A nanobody against a gamma-butyrobetaine hydroxylase-like domain

How does a binder get a grip on a few strands and a short loop, where greasy, polar and charged side chains sit side by side? Covering the greasy ones is favorable, but any polar group buried with them loses its water and needs a new partner. That is the problem posed by this site on a gamma-butyrobetaine hydroxylase-like N-terminal domain-containing protein from Burkholderiales genera incertae sedis. All the structures and binding effects here are predicted by computer, and none is measured.

The target sequence: MPSPTPRTDWPQAIVLHKLSRVLELTYADGNQYLLPFELMRVFSPSAEVRGHGPGQETLQTGKRLVEIDSVMQVGNYAIQPHFSDGHDSGIYSWDYLHFLGQNQESLWADYLNRLQAAGADRDAPMPEATSNAHHCSSH

The starting nanobody, a 116-residue VHH: QVQLQESGGGLVQAGGSLRLSCAASGNLSNYLEMGWYRQAPGKEREFVAGIMVRGTLYADSVKGRFTISRDNAKNTVYLQMNSLKPEDTAVYYCAAQRFGSSPLYWGQGTQVTVSS

This is the structural model for those sequences.
Amino acid sequence: MPSPTPRTDWPQAIVLHKLSRVLELTYADGNQYLLPFELMRVFSPSAEVRGHGPGQETLQTGKRLVEIDSVMQVGNYAIQPHFSDGHDSGIYSWDYLHFLGQNQESLWADYLNRLQAAGADRDAPMPEATSNAHHCSSH
Amino acid sequence: QVQLQESGGGLVQAGGSLRLSCAASGNLSNYLEMGWYRQAPGKEREFVAGIMVRGTLYADSVKGRFTISRDNAKNTVYLQMNSLKPEDTAVYYCAAQRFGSSPLYWGQGTQVTVSS
Repeated sequence: MPSPTPRTDWPQAIVLHKLSRVLELTYADGNQYLLPFELMRVFSPSAEVRGHGPGQETLQTGKRLVEIDSVMQVGNYAIQPHFSDGHDSGIYSWDYLHFLGQNQESLWADYLNRLQAAGADRDAPMPEATSNAHHCSSH
Repeated sequence: QVQLQESGGGLVQAGGSLRLSCAASGNLSNYLEMGWYRQAPGKEREFVAGIMVRGTLYADSVKGRFTISRDNAKNTVYLQMNSLKPEDTAVYYCAAQRFGSSPLYWGQGTQVTVSS
């Protein structure tokens, strides 16, 4: 197996900047992205946010001040942030982090368009409907 | 431990300028990120500006009017505030972080009052 060139689509470094509320990603090709915590939270890859198919996404609001309290590495392929609002079910693969970095501006524009189309307030608290993602019978 | 001491707050007329300073001391790392938050009465503390190794960040409400800078030899950060508005009235807090995962350290705050 030749390995002459490092992967340019996997991060070489990940740094959490709590003061500025951004995650810094650095790549072998010299690219660097600063991902706002809010962007990461509203585009979380978790089922709670993404739903089960296209068009099933739950519009996230009230996340402007969200923090990331900690980040756990998952295997050799992802991170799992713990957000200050309790959201920790998102598994951000290296490919997904790269996608967020490359598409940050267009994703943010899409989010703002989704807010406008829904007549939603970016700063409004979330409705409580998000708790219905799981139903379990007791034994 | 990181200690932060702000100075330079005061009363200023709208359209005027102030320069805030924040000196860091204590158990500092080779790398220290620093920045400014502010809190107006009845509002949550909000980010104003930050300075990292690779650049600066500003809240949209202050872009073009405020400039953050640092003197690495003195471990001091400055906030030059121009074209001040009454809406900039707040207690301004210096903040610092030694590592990406370390806790934030806060100063005591300095009052900025902008009169019309």

Residues are numbered sequentially along each chain, without an antibody numbering scheme. Each variant is compared with the parent sequence, meaning the best design so far. Replacements are always in the nanobody, which at the outset has no reliably predicted position on the target.

Variant 1. We begin in CDR1, where M34→I ranks worse than the parent sequence. A flexible side chain gives way to a stiffer, branched one. Neither version settles on the target, so we have no contacts to explain the difference.

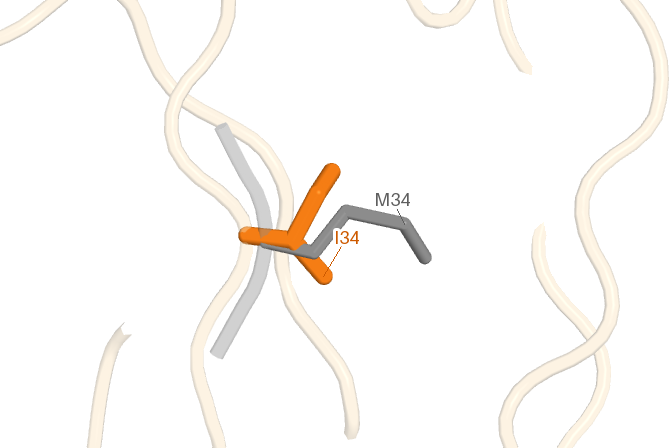
M34→I, with the parent overlaid on the variant's pose and no target residue close enough to draw; close-ups show old side chains in gray, new ones in orange and target residues in blue. Here and below, any dashes link polar atoms that lie close in one sampled model; the description keeps to bonds found in a majority of the models.

Variant 2. In CDR3, S102→P brings a predicted loss. Proline restricts the backbone and removes its amide hydrogen, but with the placement uncertain before and after, we cannot say whether either matters.

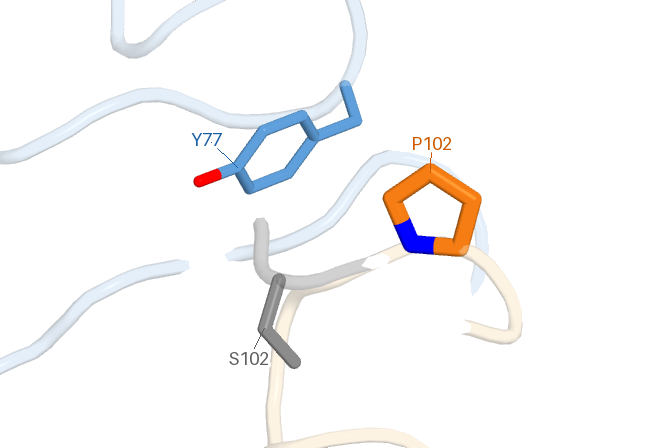
S102→P and target Y77, with the parent overlaid on the variant's pose.

Variant 3. G35→I, back in CDR1, ranks worse. It puts a bulky hydrophobic group where there was no side chain, and the nanobody still finds no dependable way to dock.

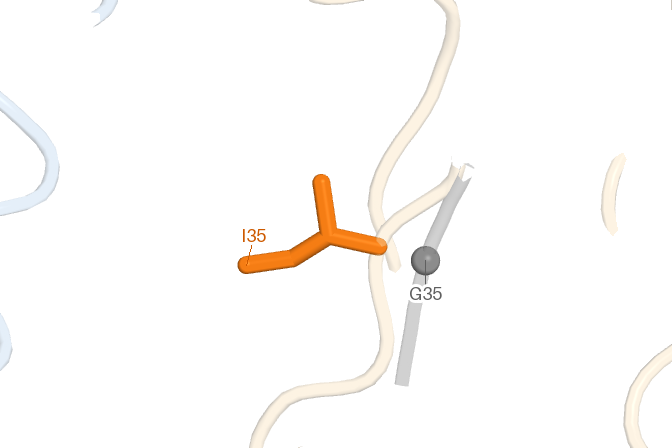
G35→I, with the parent overlaid on the variant's pose and no target residue within drawing range.

Variant 4. For Q97→M in CDR3, the result is a predicted loss. Methionine has roughly the reach of glutamine without its hydrogen-bonding amide. Both complexes are too uncertain to tie the loss to a particular bond.

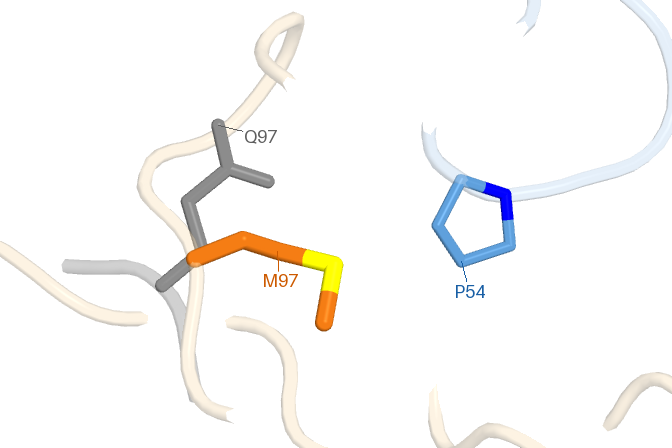
Q97→M and target P54, with the parent superposed on the variant's pose.

Variant 5. The reverse chemical exchange, M52→Q in CDR2, ranks worse as well. A greasy side chain turns polar, and again there is no trustworthy interface in which to read the effect.

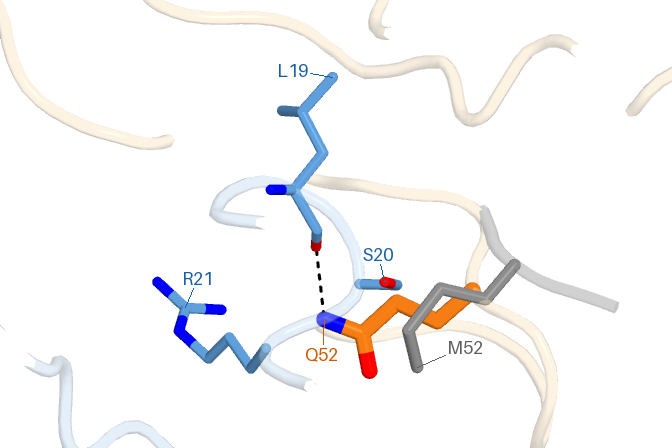
M52→Q and target L19, S20 and R21, with the parent superposed on the variant's pose.

Variant 6. G35→T gives a predicted loss. Threonine is smaller and more polar than the isoleucine we saw at this position, though similarly branched. The docking remains unresolved.

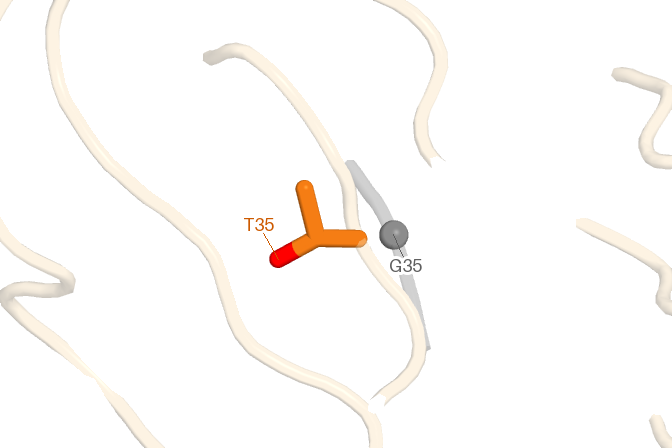
G35→T, with the parent overlaid on the variant's pose and no target residue near enough to show.

Variant 7. With G35→H, the nanobody again ranks worse and has no settled placement. Three quite different side chains have now fallen short of glycine, which may mean that space is limited here, although no contacts confirm it.

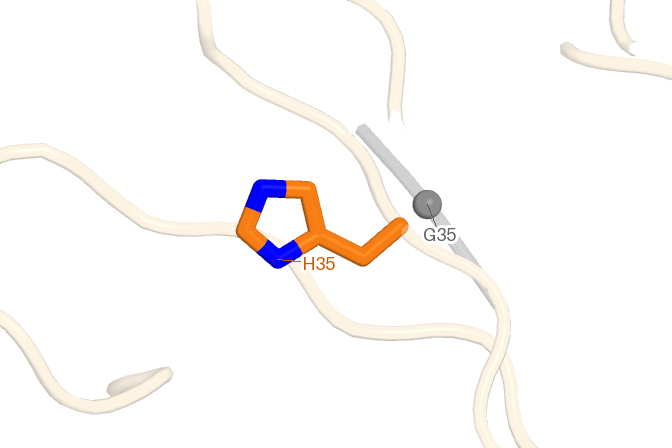
G35→H, with the parent overlaid on the variant's pose and no target residue in range.

Variant 8. E33→D in CDR1 comes out as a predicted loss. The negative charge stays, on a side chain one carbon shorter. Reach might matter, but neither model is firm enough to show it, and we still hold the starting sequence.

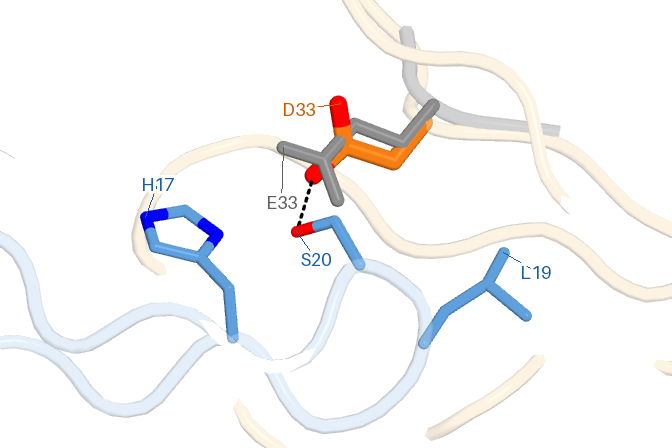
E33→D and target H17, L19 and S20, with the parent laid onto the variant's pose.

Variant 9. S101→W in CDR3 produces a large predicted gain. With serine the nanobody has no reliable placement; with tryptophan it has one, and the new ring lies against target L16 and V71. Both are hydrophobic strand residues, so the likely explanation is that the broad indole covers a greasy patch that serine is too small and polar to use. This variant becomes the parent sequence.

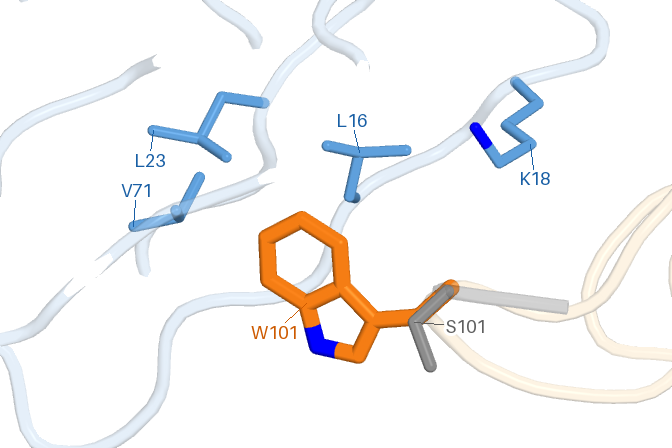
S101→W with target L16, K18, L23 and V71.

Variant 10. L32→A in CDR1 ranks better. The leucine rests against target V15 and H17, whereas alanine only grazes them, and the neighboring binder residue E33 now makes contact with H17. Perhaps trimming the side chain lets the loop sit more comfortably against the strand, so less contact at one position can serve the interface as a whole. We carry it forward, and the parent sequence is now S101→W/L32→A.

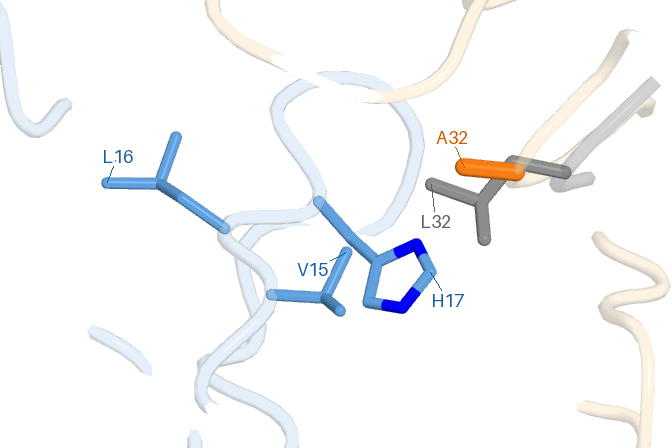
L32→A with target V15, L16 and H17.

Variant 11. A large predicted loss follows L104→W in CDR3. The leucine fits against K18 and L19 of the target's loop, and with tryptophan the defined binding arrangement disappears. The ring is probably too big for a place that leucine already fills. We keep leucine.

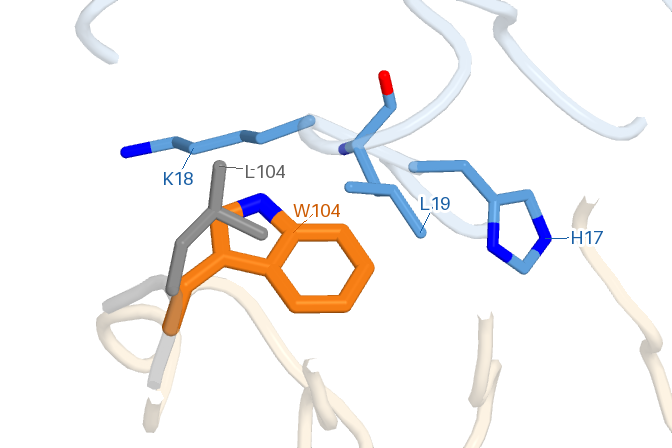
L104→W with target H17, K18 and L19.

Variant 12. R98→L, also in CDR3, leaves the ranking essentially unchanged. Neither arginine nor leucine touches the target consistently, which would explain why removing a positive charge matters so little. The parent sequence stands.

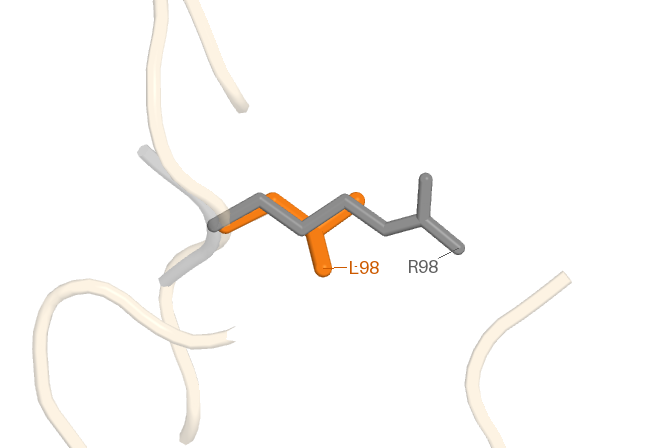
R98→L, with no target residue close enough to draw.

Variant 13. M34→I, now in the current parent sequence, ranks about level. Both side chains only brush target L19, although binder E33 loses its hydrogen bond to the backbone of target S20. This replacement ranked worse in the starting sequence, so its effect seems to depend on the background. It helps in neither, and methionine stays.

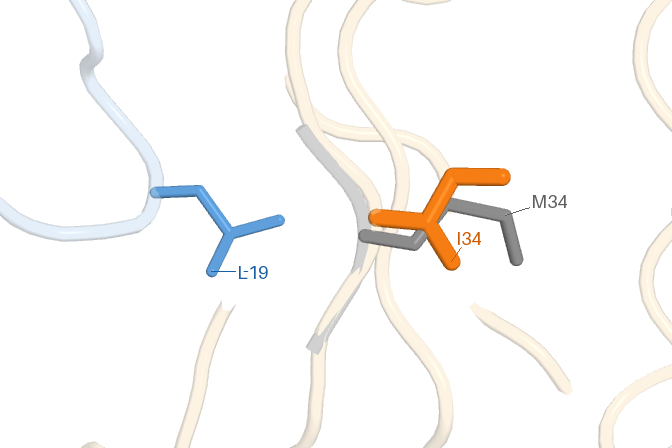
M34→I with target L19.

Variant 14. In CDR2, G50→I ranks far worse. The glycine sits at the very edge of contact with target L19, and with isoleucine the complex is no longer placed reliably. A greasy group near a leucine sounds attractive, but the glycine may be supplying the room that L19 needs.

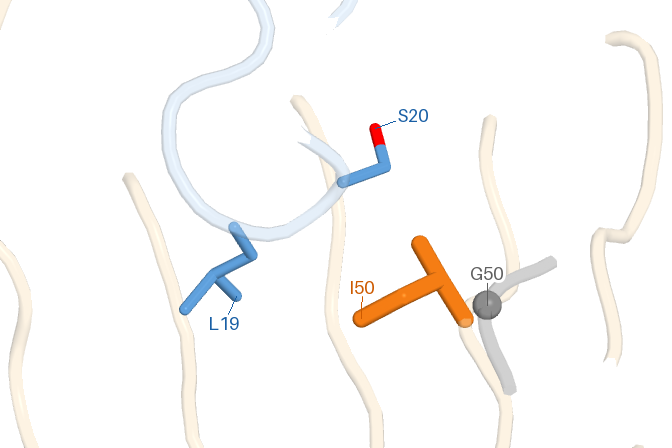
G50→I with target L19 and S20.

Variant 15. M52→S in CDR2 causes a large predicted loss. Methionine lies across target H17 and L34, and with serine the docking becomes uncertain. Serine is short, but the longer glutamine also ranked worse in the starting sequence, so I infer that this position needs nonpolar surface as well as reach.

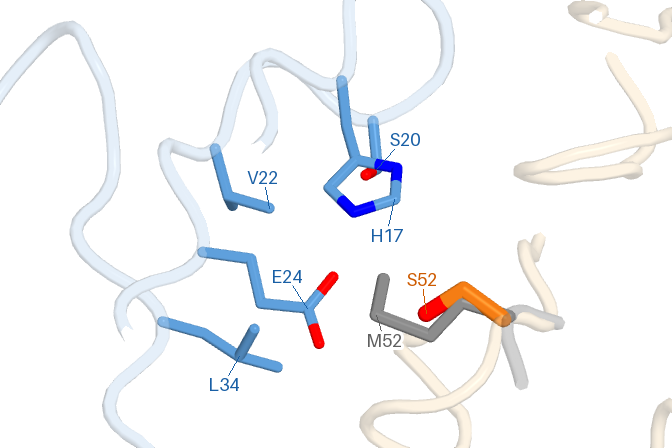
M52→S and target H17, S20, V22, E24 and L34, with the variant laid onto the parent's pose.

Variant 16. G35→A makes no appreciable difference to the ranking. The new methyl group turns a glancing contact with target L19 into a snug one, and binder Q97 and W106 also come to rest against that leucine. However, Q97 gives up its hydrogen bond to the L19 backbone, and the two effects may cancel. Alanine is tolerated here, while larger residues ranked worse in the starting background. We retain glycine.

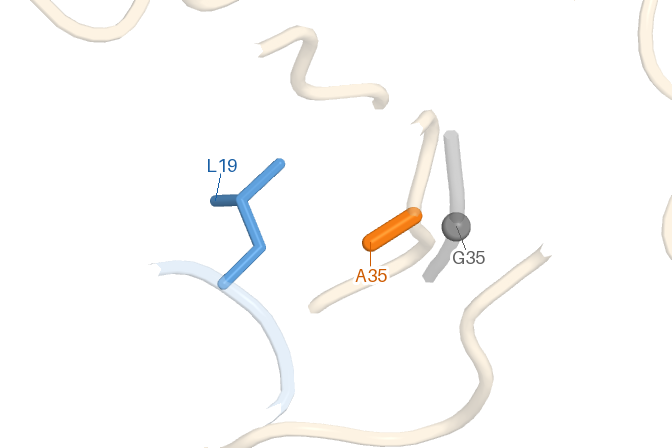
G35→A with target L19.

Variant 17. G50→L ranks far below the parent sequence. The light touch of glycine on target L19 gives way to a complex with no dependable arrangement. Leucine branches farther from the backbone than isoleucine yet fares similarly, which suggests that the trouble is bulk, wherever the branch lies.

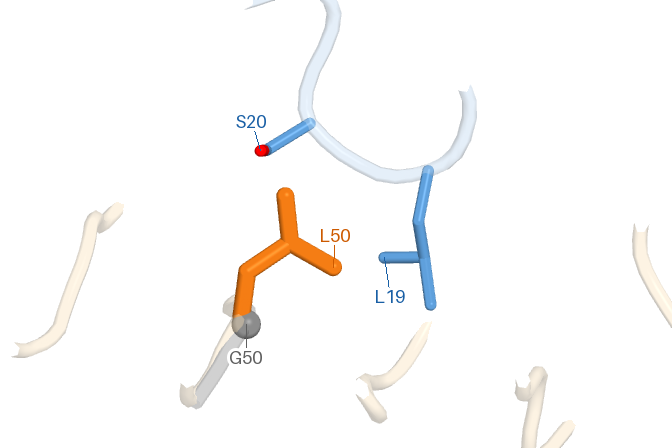
G50→L and target L19 and S20, with the variant laid onto the parent's pose.

Variant 18. With L57→Q in CDR2, we see a large predicted loss. Leucine nestles against target V22 and L34; glutamine leaves both and meets target S20 instead. Over in CDR3, the backbone hydrogen bond from binder S102 to target K18 also goes. A polar amide is a poor partner for two hydrocarbon side chains, and losing that contact plausibly loosens the fit elsewhere.

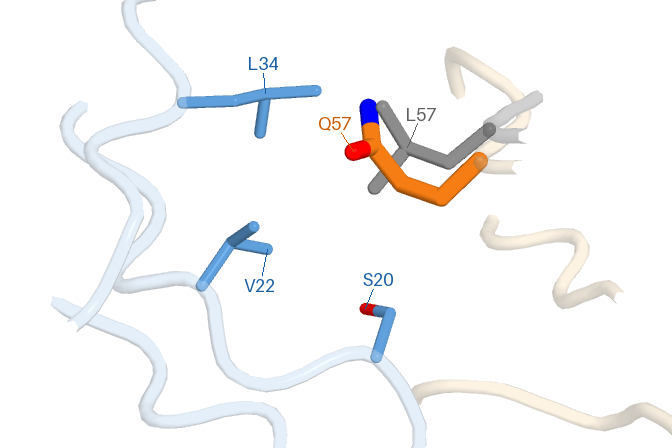
L57→Q with target S20, V22 and L34.

The best design overall is therefore variant 10, S101→W/L32→A, which ranks far better than the start and has a confidently predicted interface.

Its sequence: QVQLQESGGGLVQAGGSLRLSCAASGNLSNYAEMGWYRQAPGKEREFVAGIMVRGTLYADSVKGRFTISRDNAKNTVYLQMNSLKPEDTAVYYCAAQRFGWSPLYWGQGTQVTVSS

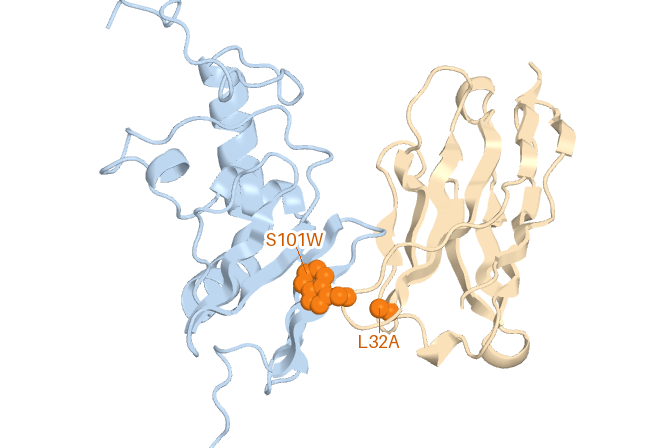
The final complex, with the target in pale blue, the nanobody in pale orange and the side chains that differ from the start as orange spheres.

So what does this target want? The predictions favor a binder that surrounds the loop residue L19 while covering the hydrophobic strand surfaces nearby. In the final model, binder E33, A95, L104 and the framework residues Y37 and F47 all touch L19. A large aromatic side chain suits binder position 101, where tryptophan now lies against target K18, S70 and V71. Nonpolar side chains suit positions 52 and 57, with methionine covering target H17 and L34, and leucine covering V22 and L34.

The modelled interface also gives the target's polar groups partners. Binder E33 hydrogen-bonds to target H17 and S20, Q97 to the backbone of L16, K18 and L19, Y37 to the backbone of L19, and the S102 backbone to K18. These bonds argue for keeping those residues, with the caution that Y37 is untested and the other three were replaced only before the nanobody had a settled position.

Finally, the predictions favor leaving room: alanine over leucine at binder position 32, glycine at 50, glycine or alanine at 35, and leucine over tryptophan at 104. The replacements tried at 34 and 98 offer no gain. What they advise against is added bulk around the target's L19 loop, and polar side chains facing its V22 and L34.